# Binder edits against an EF-hand domain-containing protein

The target is an EF-hand domain-containing protein from Gnathostomata.

Target sequence: MNTTDGTGHLNLQEFKHLWNKIKQWKLVFTRFDTDKSSTISSFEMRNALTEAGFQLNIQLYDIICMRYANEHMELDFDSYISCLVRLEGMFRAFKAFDRDGDGLIKLNVFQWLQLTMYA

Starting minibinder: SSEMRRALRRLLAALSAYLRAEESDSEETRREAMRDFLRALREFLRLAMEDEEEADRVIEEFERQ

The predicted pose of the binder on its target:
């Protein structure tokens, strides 16, 4: 029996791609979790996002930290992964509108900020 | 393990639902699907992070089917 039953094969290829990213993201997290607390600081999160391939401006880093860090300005692994998965989803949604692949879509800045900030 | 295989099946189902919800006009539907997907992902990762090599083998088993 082949794997073309309509659901399992299609989403497995998508998940395998994500799983490989998650393993790389875990290596980054582990490198910054130097005290082995299973948390990283919000500052270390900024560096971790850069190593994960996200080049964001400083205002976006601040918003991410406000949304995902706890009261002690730290992220556990679950929050770290959730943040990265949501960022991937947002960039995927952006690329669906980026017909030329040039990194530009026709939104005003408030529409873009609202999409990324849950305003 | 059979627990990990069940978690992966639930995760793949949640991923399919999320990918379908991305085409929905309802932001609530998309948010709910993402929330459900992340919950299933956390459960799978709880098992997979304890034994990544087993997780790799289980994923490969599903891929070969």
């Amino acid at each position: 029996m082949n794997t073309t039953d309509g659901t399992g094969h299609l989403n497995l290829q998508e998940f395998k791609h994500l799983w490989n990213k998650i393993k790389q993201w875990k290596l980054v997290f582990t490198r910054f979790d130097t005290d082995k607390s299973s948390t990283i600081s919000s500052f270390e999160m900024r560096n971790a996002l850069t190593e994960a391939g996200f080049q964001l401006n400083i205002q976006l880093y601040d918003i991410i930290c406000m949304r995902y860090a706890n009261e002690h300005m730290e992220l556990d692994f679950d929050s770290y992964i959730s943040c990265l998965v949501r960022l991937e989803g947002m960039f995927r949604a952006f690329k669906a509108f980026d017909r030329d692949g040039d990194g530009l879509i026709k939104l005003n800045v408030f529409q873009w900020l609202q999409l990324t900030m849950y305003a | 393990s059979s627990e990990m295989r069940r978690a992966l099946r639930r995760l793949l189902a949640a991923l399919s639902a999320y990918l379908r919800a991305e085409e929905s006009d309802s932001e609530e539907t998309r948010r709910e699907a993402m929330r459900d997907f992340l919950r299933a992902l956390r459960e799978f990762l709880r098992l997979a992070m304890e034994d990544e090599e087993e997780a790799d083998r289980v994923i490969e088993e599903f891929e070969r089917q």

All structures here, and all judgments of whether an edit helps or harms binding, are computed rather than measured.

## L8->I + L11->V + L19->E + D56->Y

The starting design is the current lead. In its first helix, L8 and L11 rest on target F15, and L19 on target E14. In its third, D56 hydrogen-bonds to target W19 and forms a salt bridge with target K23. Were the binder to take on these edits, the predicted result would be a large loss of binding.

I8 and V11 still reach F15, but E19 sits near the like-charged E14. Y56 touches and hydrogen-bonds to K23, without the salt bridge or the bond to W19, and binder E52, A55 and I59 also lose contacts. Repulsion and a loosened third helix may both contribute.

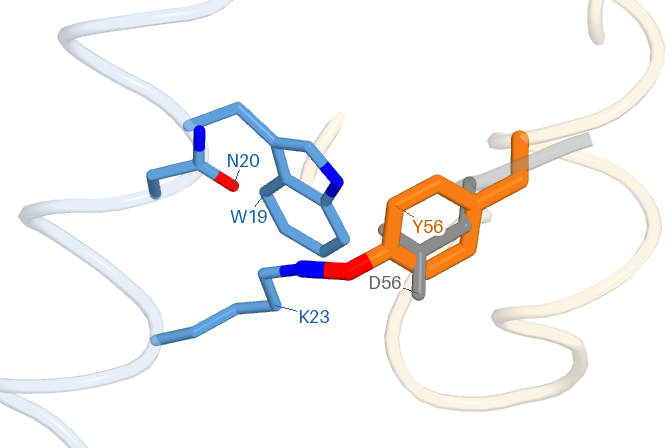
D56->Y with target W19, N20 and K23, showing the old side chain in gray, the new in orange and target residues in blue. Dashes in these pictures mark polar contacts in a single prediction; some don't hold up in repeat predictions, and the text doesn't count them.

## L19->E

This design changes only the binder leucine lying against target E14. Following L19->E, the modelled complex shows impaired binding.

The binder adopts a different pose, with E19 paired to target K26. An acid beside E14 plausibly disfavors the original arrangement, and the new salt bridge evidently does not compensate.

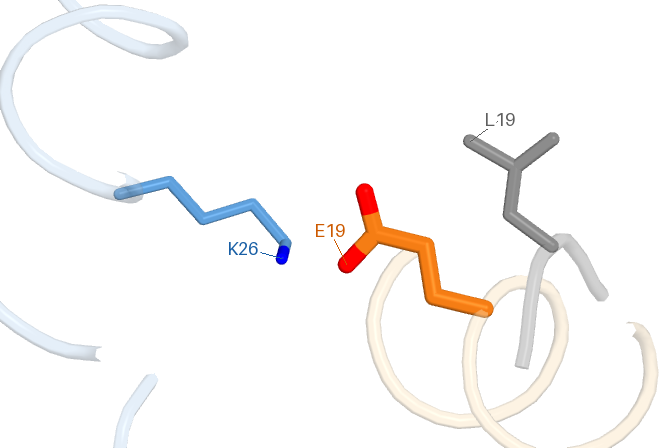
L19->E with target K26, the old binder laid onto the new pose.

## E63->Q

Near the end of the third helix, binder E63 touches target L12 and forms a salt bridge with target K16. According to the structural model, E63->Q greatly decreases binding.

No reliable pose emerges. Glutamine is about the size of glutamate but neutral, which suggests that the charge matters here.

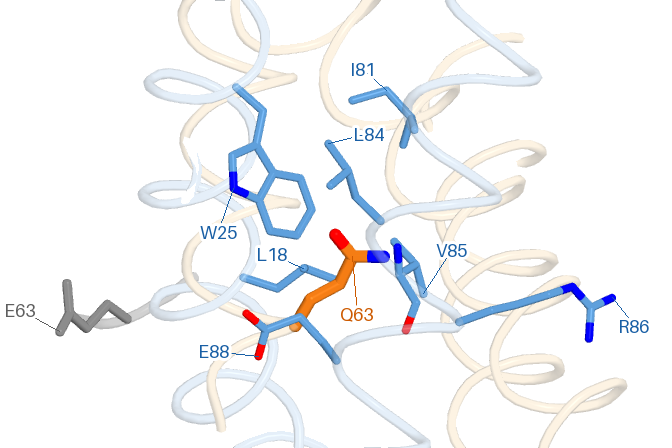
E63->Q, the variant laid onto the earlier pose, with target residues including L18, W25, I81 and V85.

## L12->S

Binder L12, in the first helix, nestles against the target's L12 and F15. Were it to become serine, the expected result would be a severe loss of binding.

The binder can no longer be placed with confidence. A small polar side chain probably leaves this hydrophobic patch poorly covered.

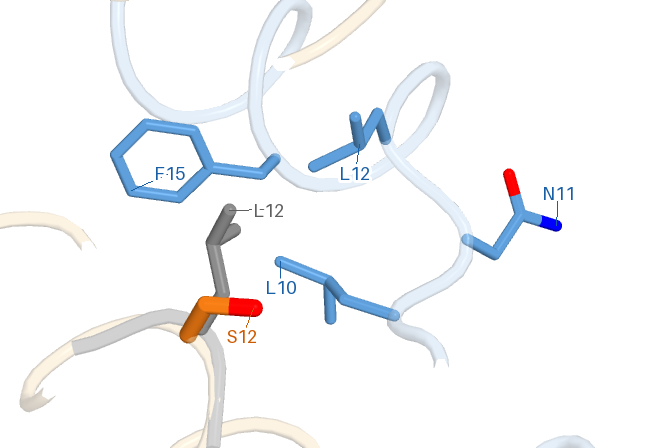
L12->S with target L10, N11, L12 and F15.

## E63->K

This edit reverses the charge of the binder glutamate paired with target K16. Following E63->K, predicted binding is badly impaired.

The pose is again uncertain. Lysine would face another lysine, and together with the glutamine result this points to a need for an acid.

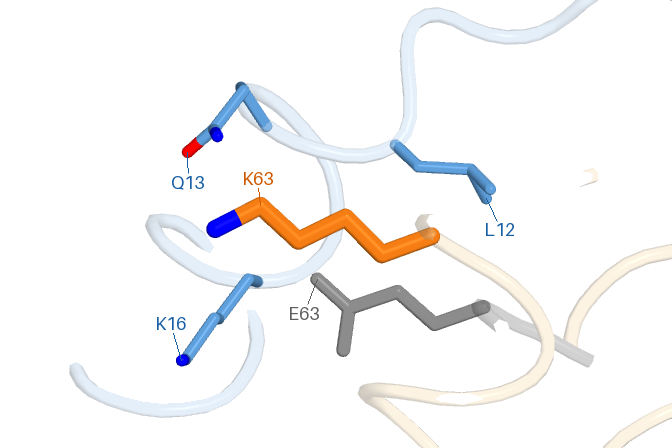
E63->K with target L12, Q13 and K16.

## L8->M + S16->A + R42->E + M49->R

Binder L8 touches target F15, and S16 hydrogen-bonds to target N11. In the second helix, R42 lies against target D78, and M49 against target W19, K26 and F77. According to the structural model, these edits decrease binding.

M8 keeps its contact, A16 only grazes N11, and E42 has no stable partner. R49 bridges to D78 but gives up methionine's packing, while binder L12 loses target F15 and binder L19 loses target E14. The new ion pair seems a poor trade, though no single edit can be blamed.

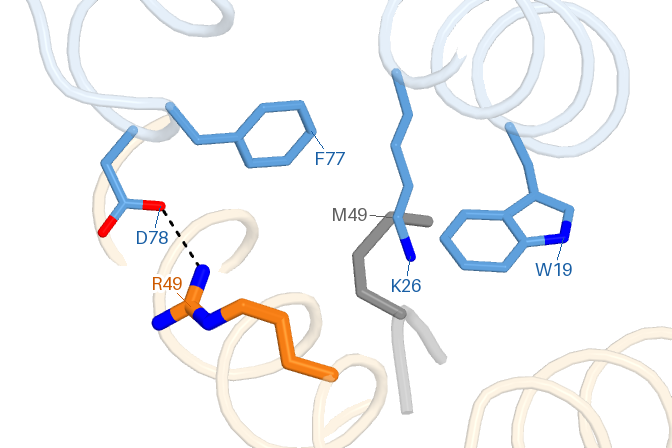
M49->R with target W19, K26, F77 and D78.

## L11->Y

Binder L11 is among the first-helix leucines around target F15. Were the binder to take on L11->Y, the computed result would be a large loss of binding.

No dependable pose is found. Tyrosine's bulk or its hydroxyl may fit badly here, but there are no contacts to confirm either.

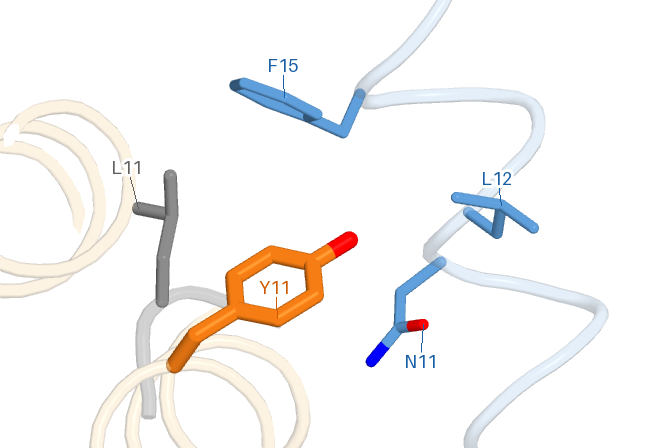
L11->Y, the variant laid onto the earlier pose, with target N11, L12 and F15.

## F37->I + F44->V + L45->K + A55->Y

In the second helix, binder F37 covers target L18 and V85, F44 covers target F15 and W19, and L45 covers target W19 and I22. Binder A55 meets W19 from the third helix. Following these edits, the modelled complex shows severely impaired binding.

The binder has no convincing placement. Shrinking the aromatic residues, putting a charge in a nonpolar patch and crowding W19 could each be responsible.

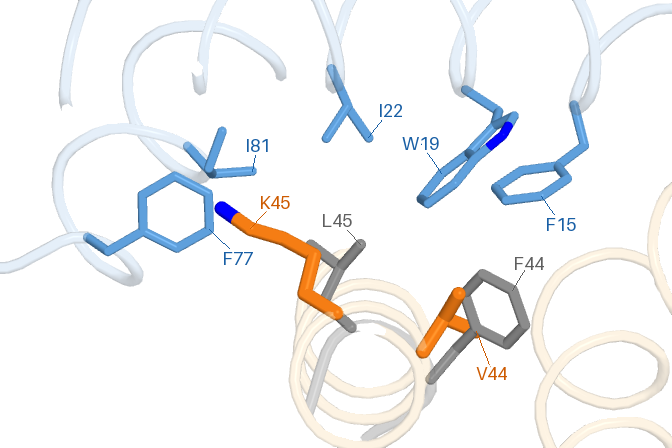
L45->K and F44->V, the variant laid onto the earlier pose, with target F15, W19, I22, F77 and I81.

## F44->L + E52->V + D56->E + F62->Y

Binder F44 lies on target F15 and W19. Along the third helix, E52 pairs with target K26, D56 engages target W19 and K23, and F62 touches target L12. According to the structural model, this combination sharply decreases binding.

The pose is unresolved. Valine cannot form the K26 salt bridge and leucine offers less surface than phenylalanine, but these possible costs cannot be separated from the other edits.

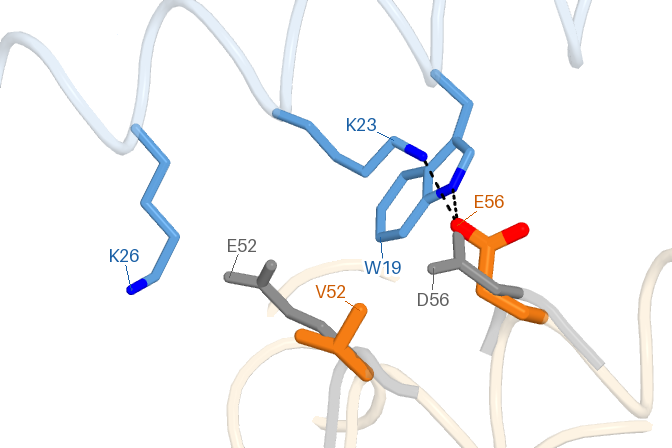
D56->E and E52->V with target W19, K23 and K26.

## L41->T + F44->W + E52->D + Q65->T

Binder L41 rests on target I22, F44 on target F15 and W19, and E52 pairs with target K26. The terminal Q65 only brushes target N2. Were the binder to take on these edits, a large loss of binding would be expected.

No trustworthy pose results. Threonine may underfill its site, tryptophan may overfill its own, and aspartate may fall short of K26.

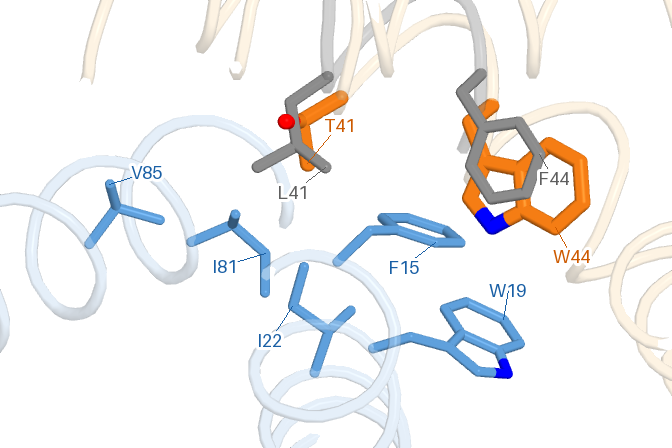
F44->W and L41->T with target F15, W19, I22, I81 and V85.

## L12->F + M34->Q + F37->I + F62->I

Binder L12 touches target L12 and F15, and F62 shares target L12. Binder F37 covers target L18 and V85, while M34 skims target V85 and R86. Following these edits, computed binding is much impaired.

The pose shifts. F12 keeps its partners, but I37 has no steady contact, I62 scarcely reaches target L12, and Q34 grazes target M117. Binder M49 gains contacts, while L15, S16 and L19 lose some. Replacing both rings with isoleucine may undermine the seating of the helices.

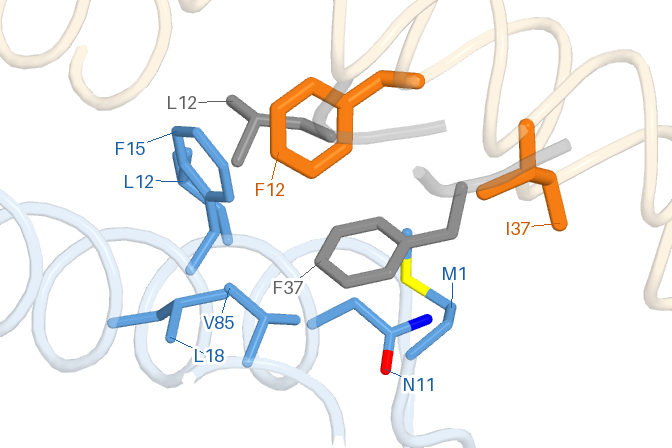
L12->F and F37->I with target M1, N11, L12, F15, L18 and V85.

## L15->F

Binder L15, in the first helix, lies against target N11, E14 and F15. According to the structural model, L15->F increases binding, and this design becomes the current lead.

The new ring packs against target E14 and F15, and binder Y18 gains a hydrogen bond to target R92. Binder L19 leaves target E14, and F62 leaves target L12. A broader, flatter side chain probably suits the surface beside the target's own phenylalanine, and here the edit stands alone.

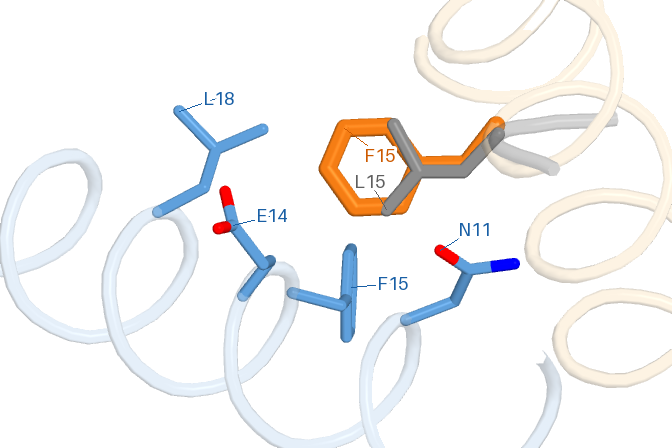
L15->F with target N11, E14, F15 and L18.

## L19->F + E27->R + F44->M + M49->Q

In the current lead, L19 touches target N11, E27 target M117, and F44 target W19. M49 lies against target W19, K26 and F77 and makes a backbone hydrogen bond with K26. Were the binder to take on these edits, the predicted result would be a loss of binding.

In a shifted pose, M44 retains W19, but F19 and Q49 make only glancing contacts and R27 none that persists. Some packing appears along the first helix, yet the bond from binder Y18 to target R92 disappears. Like arginine before it, glutamine at 49 loses the aromatic partners, hinting that this position prefers a nonpolar residue.

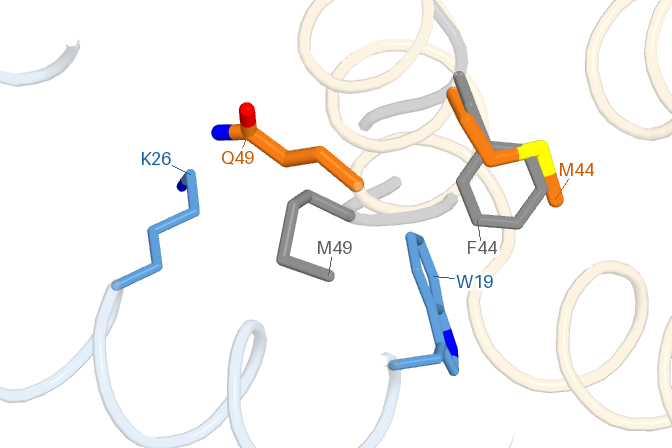
M49->Q and F44->M with target W19 and K26, the old binder laid onto the new pose.

## E22->A + E27->D + D56->E + E63->R

Binder E22 pairs with target R92, E27 touches target M117, and D56 engages target W19 and K23. E63 bridges to target K16, hydrogen-bonds to target Q13 and touches target L12. Following these edits, the modelled complex shows greatly impaired binding.

A22 and D27 lack steady partners, whereas E56 preserves aspartate's interactions. R63 puts a positive charge beside K16, and binder Y18, L45 and M49 lose contacts. Given the single edits at 63, charge reversal is the likeliest cause.

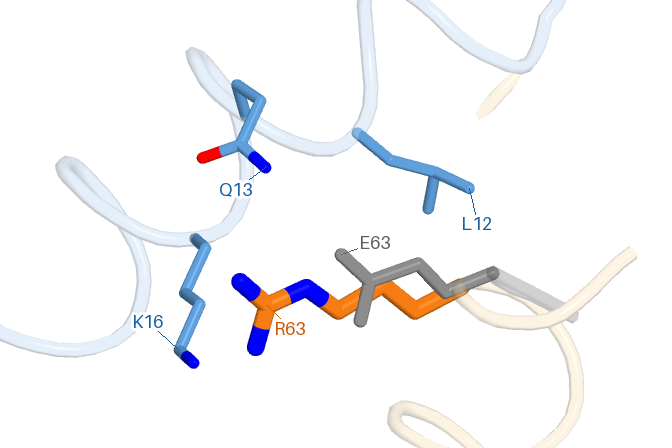
E63->R with target L12, Q13 and K16.

## Y18->H + R31->E + R42->L + M49->F

Binder Y18 hydrogen-bonds to target R92. Along the second helix, R31 barely reaches target M117, R42 lies on target D78, and M49 on target W19, K26 and F77. According to the structural model, these edits increase binding, and all join L15->F in the current lead.

F49 spreads across target W19, I22, K23, K26 and F77, and L42 reaches target I81 as well as D78. E31 forms a salt bridge with target R86, and binder R46 forms one with D78. H18 has no stable contact, and binder E22 also lets go of R92. Fuller packing and better-matched charges probably outweigh these losses, although the credit belongs to the set.

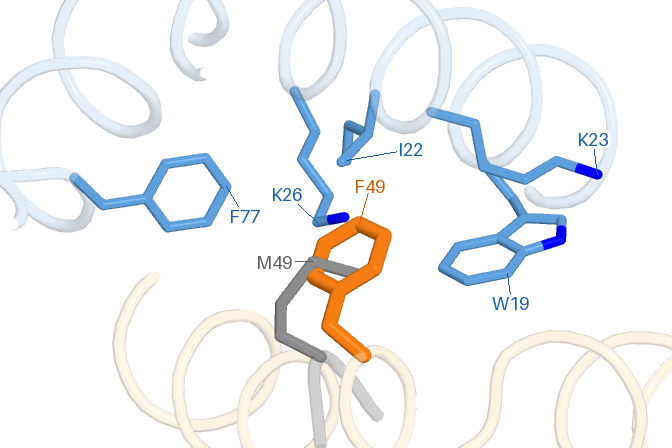
M49->F with target W19, I22, K23, K26 and F77.

## R30->K + E31->L + R46->I + E52->R

Binder R30 hydrogen-bonds to the backbone of target M117 and rests on target Y118. Binder E31, R46 and E52 form salt bridges with target R86, D78 and K26, respectively. Were the binder to take on these edits, the expected result would be a large loss of binding.

The pose shifts, bringing K30 near the like-charged target R99 and L31 onto target F97, Q114 and L115. I46 has no lasting contact, R52 hardly meets K26, and binder M34 and L38 both lose R86. The vanished salt bridges may have helped hold the helices in register.

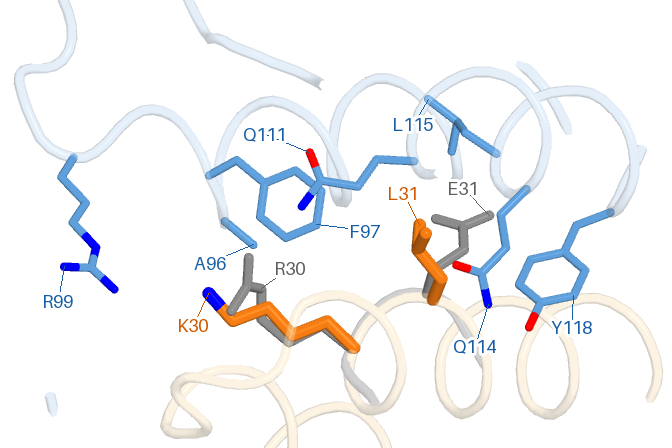
R30->K and E31->L, the old binder laid onto the new pose, with target residues including F97, R99, Q114, L115 and Y118.

## What the target wants from a binder

The best design carries L15->F + Y18->H + R31->E + R42->L + M49->F. It is predicted to bind far better than the starting design, with a confidently modelled interface.

Final sequence: SSEMRRALRRLLAAFSAHLRAEESDSEETREEAMRDFLRALLEFLRLAFEDEEEADRVIEEFERQ

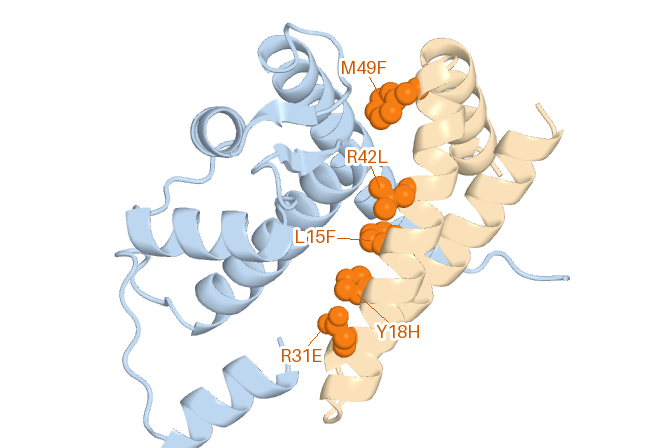
The final complex, with the target pale blue, the binder pale orange and side chains that differ from the start as orange spheres.

The predictions favor continuous nonpolar cover over target F15, W19 and I22. Binder L8, L11, L12 and F15 surround the target's F15, with phenylalanine preferred to leucine at binder position 15. Binder F44, L45, A48, F49, A55 and I59 enclose W19, while F37, L38, L41 and L42 extend the packing over target L18, I22, I81 and V85.

Around this patch, they favor complementary charges. The clearest case is an acid at binder 63, facing target K16. Acids at 31, 52 and 56 meet target R86, K26 and K23, and arginine at 46 meets target D78. These pairings, like the choices at 42 and 49, rest on combined edits and are less certain.

The predictions disfavor a neutral amide or a base at binder 63, serine at 12, tyrosine at 11 and an acid at 19. More tentatively, they argue against polar residues at 41, 45 and 49, and against replacing the phenylalanines at 37 and 44.